The binder covered a patch of dual specificity protein phosphatase 26 from Characoidei made mostly of loops, with a few stretches of helix around them. This surface mixed nonpolar side chains, including an isoleucine, a methionine, valines and a tyrosine, with charged groups of both signs.

Target sequence: MTTPKNKHGLVEIKALENLLDTCKLDLTAVDEVWPNLYIGNVAIAQNKTTLKKMGITHILNAAHSKQGSIGDQSYYGEEFVYCGIPAEDSSKFDLSVHFKPASDFIHKALKKKNGKVLVHCIMGVSRSSTLVLAYLMLCHRLTLRSAIQKVIRRRAIYPNRNFLSLLLELDTQLQRKRMLCPIL

Starting binder, a minibinder of 72 residues: MTQEEIYQKYLKELKEKVKEVLRQTKTEEEALERLKELWKEFYKRVKKDLTEIQLLMLKDYVMYVFRKGRNQ

Computed backbone of the complex, before any changes:
């Protein structure tokens, strides 16, 4: 068992959805949601000319296809560092097993001089946004609500309810860990 | 019309059609079945005017609007 389902009730999920709904931005192809960190759709991800112009160095594809039809390392060549996660935007996919590896990829890339990361899926609203939220929580110690507030200032995102539940579980685990560590 | 303008035209049309389905249905299961039907009809009409990637984005958009609409 990799992820407990329905560990967080509908009330908690709806509270997050109410927060997400406060965003008045139109959905665009790509937005910088954190310094040098971008969320985008599949169209911008496949536009290598624009990605080079933006200075993108690393691509995390959260909609990776086994056939490479949505991009793969071969498509991007040596000009970009590519990581593919074959995530499904569904009520059953356990994206949480990818939170740490995806966060490590993003963090390592952003520590490099001139490192800029595009995290994308099909529309750039659910799978990719979930991984970015997890990164902010794991690597920058934000609560889930704070991470959402930071991102929705820049991009209209809407993780599915399964992913929100996974993020709530992560939030609970991180808060419990911080409460057990003495603050001096 | 440019390819992007064609995409935006169809996106706008699809937005309205999905909202109509959500207005007309009472359950999540009914809405999903009607949206599958909507997508099949829409796809057949527009597939010759759009790229494979644009079609994939429109299909994923249906689920995005469904997700937002059910919170209402």
């Amino acid at each position: 068992m990799t992820t407990p389902k329905n560990k967080h009730g509908l009330v908690e999920i709806k509270a997050l959805e109410n927060l997400l709904d406060t965003c008045k931005l139109d959905l665009t192809a790509v937005d910088e949601v954190w310094p040098n960190l971008y969320i985008g759709n599949v169209a911008i991800a496949q536009n290598k000319t624009t990605l080079k112009k933006m200075g993108i160095t690393h691509i995390l594809n959260a909609a990776h296809s086994k056939q490479g039809s949505i991009g793969d390392q071969s498509y991007y060549g040596e000009e970009f560092v590519y990581c593919g996660i074959p995530a499904e935007d569904s009520s059953k996919f356990d994206l949480s097993v990818h939170f740490k590896p995806a966060s490590d990829f993003i963090h390592k890339a952003l520590k490099k001089k001139n490192g800029k990361v595009l995290v994308h899926c099909i529309m750039g609203v659910s799978r990719s946004s979930t991984l970015v939220l997890a990164y902010l929580m794991l690597c920058h110690r934000l609560t889930l609500r704070s991470a959402i507030q930071k991102v929705i200032r820049r991009r209209a995102i809407y993780p599915n309810r399964n992913f929100l539940s996974l993020l709530l579980e992560l939030d609970t685990q991180l808060q419990r860990k911080r409460m057990l560590c003495p603050i001096l | 019309m440019t390819q992007e303008e064609i995409y935006q035209k169809y996106l706008k049309e699809l937005k309205e059609k999905v909202k109509e389905v959500l207005r007309q249905t009472k359950t999540e299961e009914e809405a999903l079945e009607r949206l599958k039907e909507l997508w099949k009809e829409f796809y057949k009409r527009v597939k010759k005017d759009l790229t494979e990637i644009q079609l994939l984005m429109l299909k994923d958009y249906v689920m995005y609007v469904f997700r937002k609409g059910r919170n209402q």

All structures here were computed, and the effects on binding, however plausible, are only predictions. In each round a script changed one or two binder residues in the incumbent, the best design up to that point, and the variant was compared with it.

At the start the binder met the target through its third helix and the short tail after it. Binder Ile53, Leu56 and Met57 lay against a largely nonpolar area that included target Val42, Ala43, Ile70, Ile122 and Met123. Binder Asp60 sat by target Arg127 and Asp89, while Tyr64, Arg67 and Lys68 gathered around target Tyr158. Binder Arg70 and Asn71 reached the far end of the site, near target Glu17, Asp21 and Arg161.

The first round made the change L56G, at a third-helix leucine that rested against target Ile70 and Ile122. Once it was made, the predicted interaction with the target was severely undermined. The variant could not be placed on the target with confidence, so there were no new contacts to read. Glycine removes the nonpolar side chain and also favors a helix poorly, and either effect could have contributed.

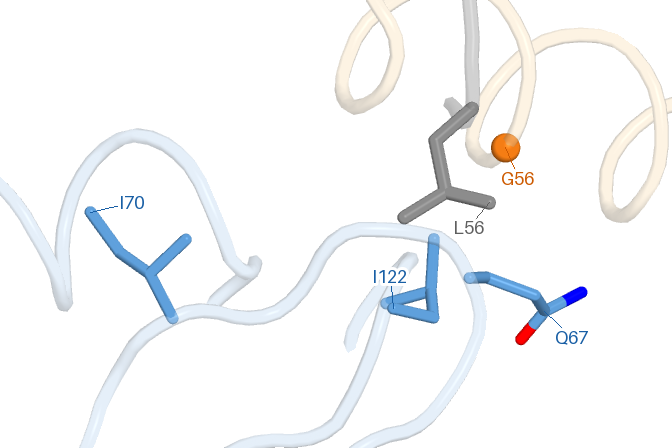
L56G near target Gln67, Ile70 and Ile122, with the old side chain in gray, the new one in orange and target residues in blue. Each close-up shows one of several predicted models, with close polar atoms joined by dashes; a bond that most other predictions lack is treated as absent in the text.

Round two combined I53Y and Y61E. Binder Ile53 had touched target Val42, Ala43 and Gln46, whereas Tyr61 only grazed target Met123. The pair of mutations sharply compromised predicted affinity, and again no reliable binding position emerged. A ring may have been too bulky at 53, or a charge unwelcome beside the methionine, but the two changes could not be judged separately.

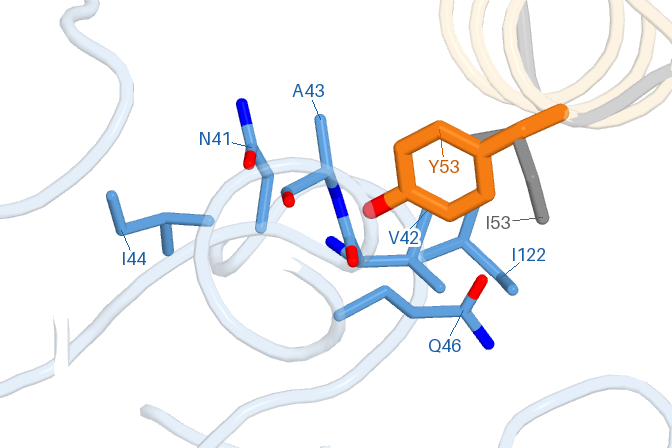
I53Y, with the variant overlaid on the earlier design's pose, near target Val42, Ala43 and Gln46.

Round three tried D60W. The binder's aspartate formed a salt bridge with target Arg127 and touched Ile122 and Met123, while lying close to the like-charged Asp89. For modelled binding, D60W was detrimental. The tryptophan lay against target Asp89, Ile122 and Met123 but had no charge to offer Arg127. Extra nonpolar surface and relief from the neighboring acid apparently did not make up for the ion pair.

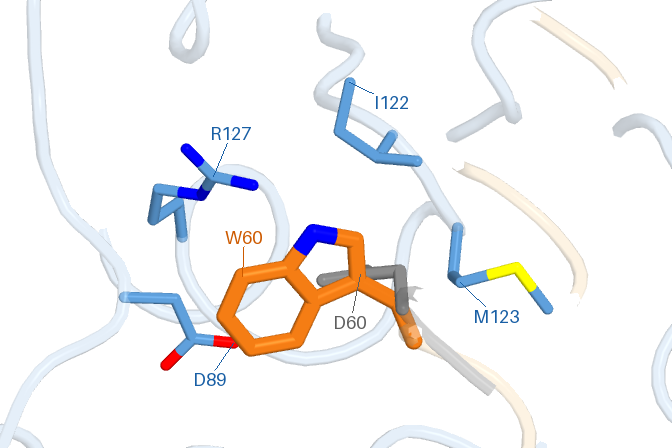
D60W among target Asp89, Ile122, Met123 and Arg127.

Round four replaced the same Arg127-paired aspartate through D60E. With this change the computed interaction was strengthened, and the variant became the incumbent. Glu60 kept the salt bridge and the contact with target Ile122, and it remained near Asp89. It no longer touched Met123, and binder Leu56 lost its contact with target Ile70. Since no new partner appeared, the likeliest explanation was that an extra methylene let the carboxylate meet Arg127 at a more comfortable distance or angle.

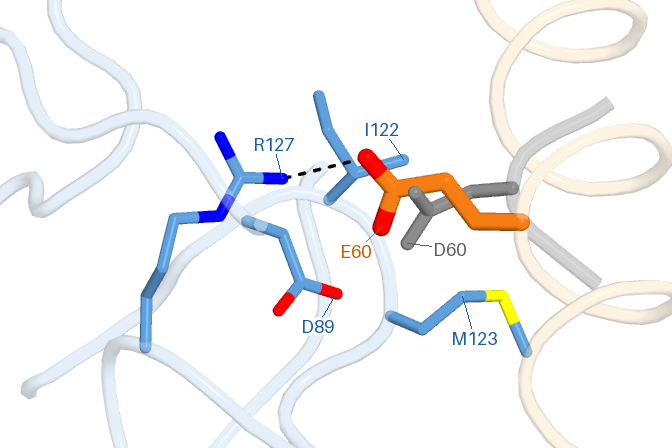
D60E with target Asp89, Ile122, Met123 and Arg127.

Round five made I53V, shortening a binder side chain that in the new incumbent touched target Val42. The mutation spared predicted affinity, and the incumbent stayed. Valine made the same contact, which suggested that the additional carbon of isoleucine contributed little at this end of the helix.

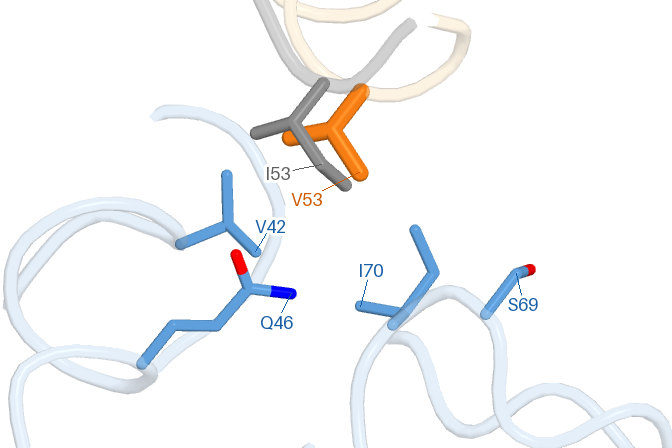
I53V near target Val42, Gln46, Ser69 and Ile70.

Round six paired L56E with K68I. Binder Leu56 had leaned on target Ile122, and Lys68 on target Tyr158. For predicted binding, the combination was detrimental. Both new residues kept those neighbors, although binder Met57 lost touch with target Asn41. Putting a carboxylate against an isoleucine may have been costly, as may replacing a long, flexible cation with a branched hydrocarbon. Neither change was tested alone.

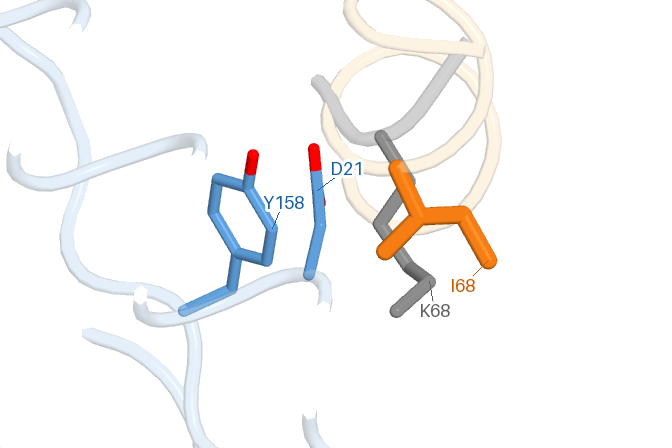
K68I beside target Asp21 and Tyr158.

Round seven tested E60R, at the binder glutamate that paired with target Arg127, touched Ile122 and sat near Asp89. Once the charge was reversed, the modelled interaction was badly undermined. Arg60 touched target Ile122 and Met123, but it brought a positive charge close to Arg127 and formed no salt bridge with Asp89. Binder Met57 also lost its contact with target Ile122, and binder Arg70 its packing against Arg161. The variants at position 60 together pointed to Arg127 as the charge that mattered: acids did best, a neutral ring did worse, and a base did far worse.

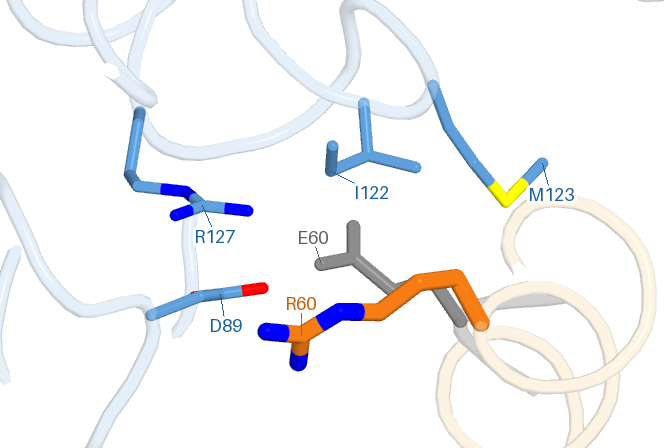
E60R facing target Asp89, Ile122, Met123 and Arg127.

Round eight made K68R, at the binder lysine lying along target Tyr158. The mutation boosted predicted affinity and was carried forward. Arg68 kept the tyrosine contact and added a hydrogen bond to the backbone of target Cys23. Elsewhere, binder Tyr64 and Arg67 gained hydrogen bonds to the backbones of target Ala156 and Tyr158, respectively, and Glu28 in the binder's second helix formed a salt bridge with target Arg161. Binder Asn71 gave up its packing against target Glu17 and a hydrogen bond to Tyr158. Arginine reaches further than lysine and has more hydrogen bond donors, so it probably tied down this end of the helix and helped its neighbors settle.

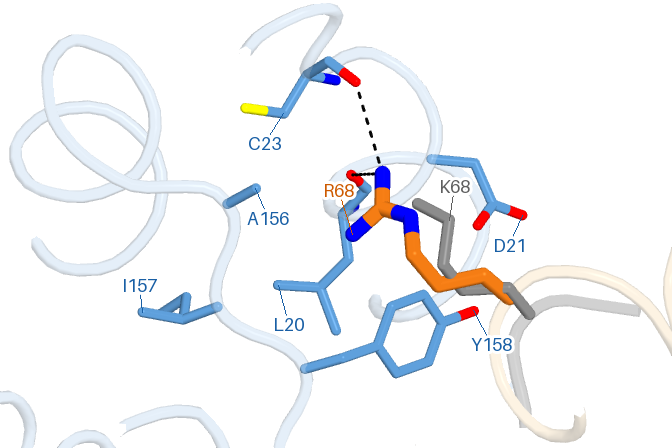
K68R with target Leu20, Asp21, Cys23 and Tyr158.

Round nine introduced E33K in the binder's second helix, where the glutamate had no lasting contact with the target. For computed binding, E33K was neutral, and it was not kept. The lysine found no partner on the target either, so the sign of the charge seemed to matter little this far from the interface.

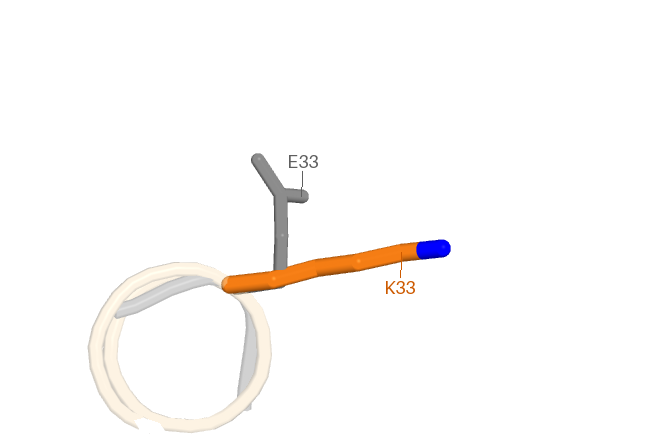
E33K, with no target residue near enough to be shown.

Round ten made R70E. The binder's arginine formed a salt bridge with target Glu17 and lay against Arg161, despite their like charges. After this change, the predicted interaction was undermined. Glu70 might have paired with Arg161, but it made no persistent target contact at all. Binder Asn71 came to touch target Asp21, while Tyr61 lost its contact with target Met123 and Arg67 its hydrogen bond to the Tyr158 backbone. As at position 60, keeping an existing salt bridge appeared to matter more than removing a nearby like charge.

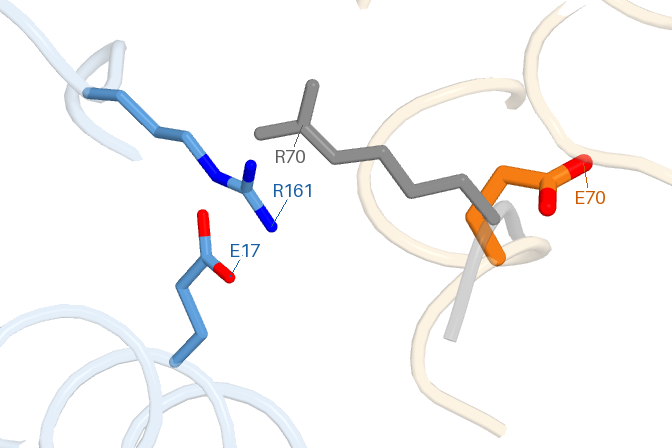
R70E near target Glu17 and Arg161.

Round eleven tried Y64L. The binder's tyrosine sat among target Leu27, Val125 and Tyr158 and hydrogen-bonded to the backbone of Ala156. The mutation heavily compromised modelled affinity. Of those contacts, leucine retained only Tyr158. Binder Arg68 gained a hydrogen bond to that target residue but lost the one to the Cys23 backbone, Arg67 stopped packing against Tyr158, and the salt bridge from binder Glu28 to target Arg161 disappeared. Leucine was probably too short to fill the space, and its side chain cannot hydrogen-bond, so the surrounding network may have lost its anchor.

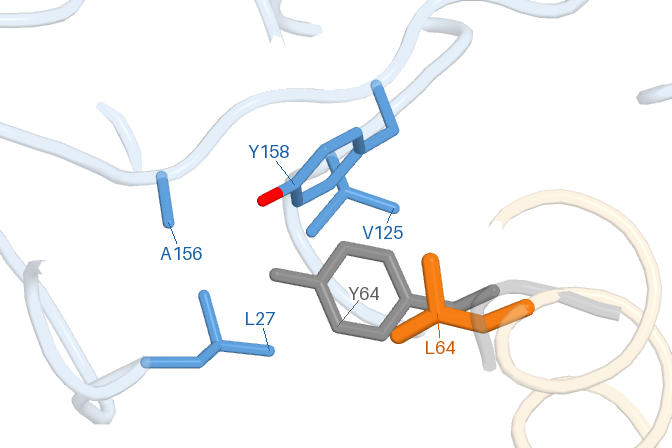
Y64L among target Leu27, Val125, Ala156 and Tyr158.

Round twelve combined L11A, in the binder's first helix, with K26S, in a binder loop. Neither original residue was in steady contact with the target. For predicted binding, the pair was beneficial, and both changes passed into the incumbent. The new residues also stayed clear of the target, so the contacts did not explain the gain. An effect on the binder's own fold was possible, but neither change could be credited alone.

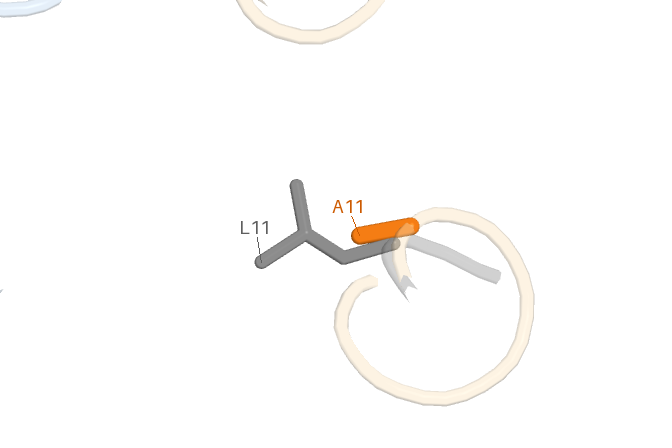
L11A, with no target residue within drawing range.

Round thirteen made A11M, at the newly installed alanine away from the interface. With methionine in place, the computed interaction was undermined. Met11 made no lasting target contact, leaving the cause unclear. The result was consistent with the binder preferring a small side chain here, although it did not show whether K26S had helped in the preceding round.

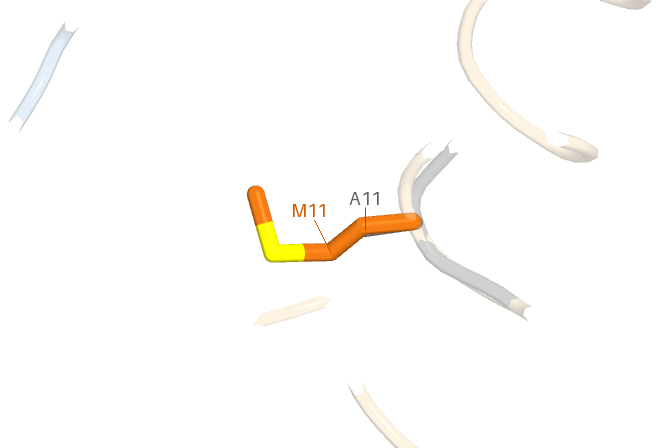
A11M, with no target residue close enough to appear.

Round fourteen tested I53M, at a binder isoleucine that by then touched target Val42 and Gln46. The mutation left predicted affinity about where it was, so the incumbent was retained. Methionine kept Val42 and exchanged Gln46 for Ala43. Taken with the valine result, this suggested that the position accepted nonpolar, nonaromatic side chains of several shapes.

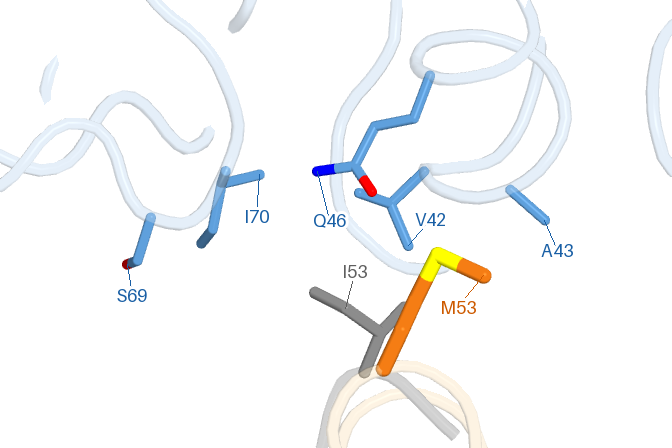
I53M beside target Val42, Ala43 and Gln46.

Round fifteen joined Y64W and R70Y. Binder Tyr64 had contacted target Leu27, Val125, Tyr158 and the Ala156 backbone, and Arg70 had paired with target Glu17 while lying against Arg161. For modelled binding, these changes were detrimental. Trp64 still touched Leu27 and Val125 and both touched and hydrogen-bonded to Ala156, but it lost Tyr158. Tyr70 had no stable partner, and binder Arg68 lost a hydrogen bond to the backbone of target Leu20. The missing Glu17 salt bridge was a plausible cause, given the R70E result, but tryptophan's own effect remained unknown.

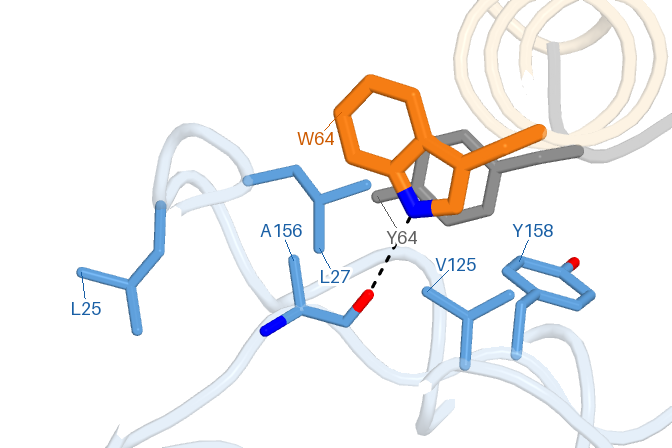
Y64W with target Leu27, Val125, Ala156 and Tyr158.

Round sixteen made R67V and N71R. Binder Arg67 formed a salt bridge with target Asp89, touched Tyr158 and Asn160, and hydrogen-bonded to Tyr158 through its own backbone and to that residue's backbone. Asn71, in the binder's tail, hydrogen-bonded to target Glu17. Once both changes were made, the predicted interaction was undermined. Val67 merely touched Tyr158. Arg71 formed salt bridges with target Glu17 and Asp21 and a hydrogen bond to Asn18, while coming close to Arg161. Meanwhile binder Arg70 lost its Glu17 salt bridge and Arg161 packing, and Arg68 its bond to the Leu20 backbone. The new arginine may have displaced its neighbor, and valine suits a helix poorly, but the two effects could not be disentangled.

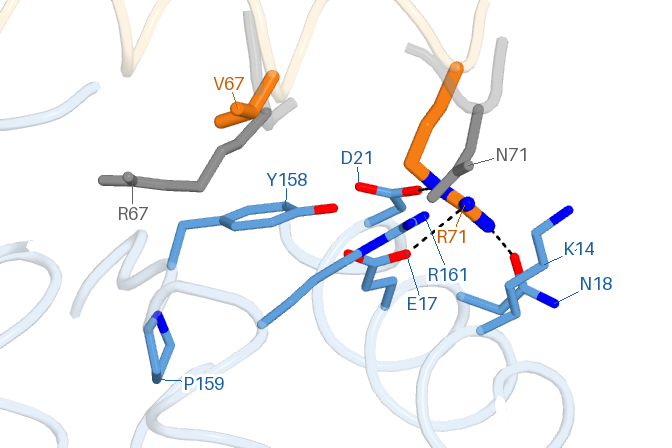
R67V and N71R near target Glu17, Asn18, Asp21, Tyr158 and Arg161.

Round seventeen tried R67Q alone, at the same binder arginine that engaged target Asp89, Tyr158 and Asn160. The mutation spared computed affinity, and the incumbent stood. Gln67 still lay against Tyr158 and kept the hydrogen bond made through its own backbone, but it lost the other interactions. The Asp89 salt bridge therefore seemed dispensable, which also made its loss an unlikely sole explanation for the preceding round.

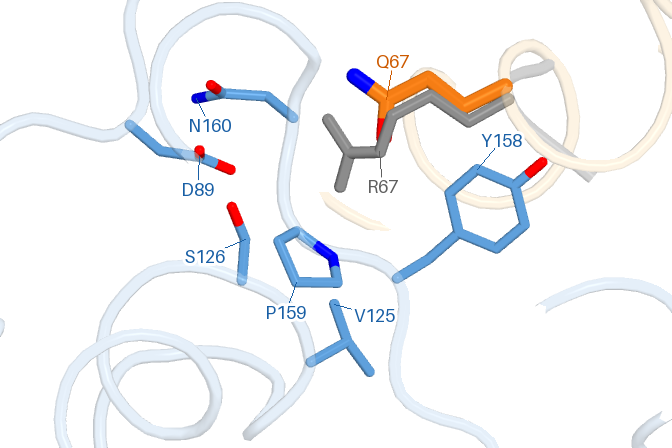
R67Q near target Asp89, Tyr158 and Asn160.

The best design overall was the one from round twelve, carrying L11A, K26S, D60E and K68R. It was predicted to bind far better than the starting design, and its interface was modelled with confidence.

Final binder sequence: MTQEEIYQKYAKELKEKVKEVLRQTSTEEEALERLKELWKEFYKRVKKDLTEIQLLMLKEYVMYVFRRGRNQ

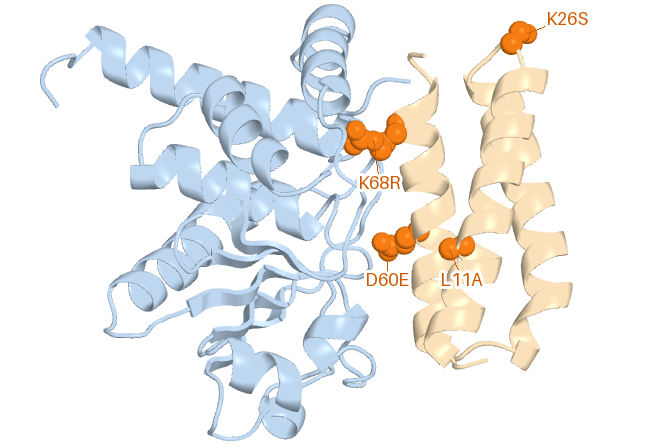
The whole final complex, with the target in pale blue, the binder in pale orange and the side chains that differ from the start as orange spheres.

Against this target, the predictions favored an interface carried by the binder's third helix. Position 60 needed an acid facing target Arg127, with glutamate preferred to aspartate. Position 64 did best with tyrosine, which spanned target Leu27, Val125 and Tyr158 and bonded to the Ala156 backbone. Arginine was favored at 68, where it reached the backbone of target Leu20 and Cys23, and at 70, where it paired with target Glu17. At the helix's other end the best design kept Leu56 and Met57, the latter spread over target Asn41, Val42, Ala43, Ile122 and Met123, though it was never varied. There was latitude for isoleucine, valine or methionine at 53, and for arginine or glutamine at 67. Away from the interface, alanine was preferred to methionine at 11.

The predictions argued against glycine at 56, a base or a bulky neutral ring at 60, leucine at 64 and an acid at 70. They also gave no support to trading away the salt bridges with target Arg127 and Glu17 to escape a neighboring like charge.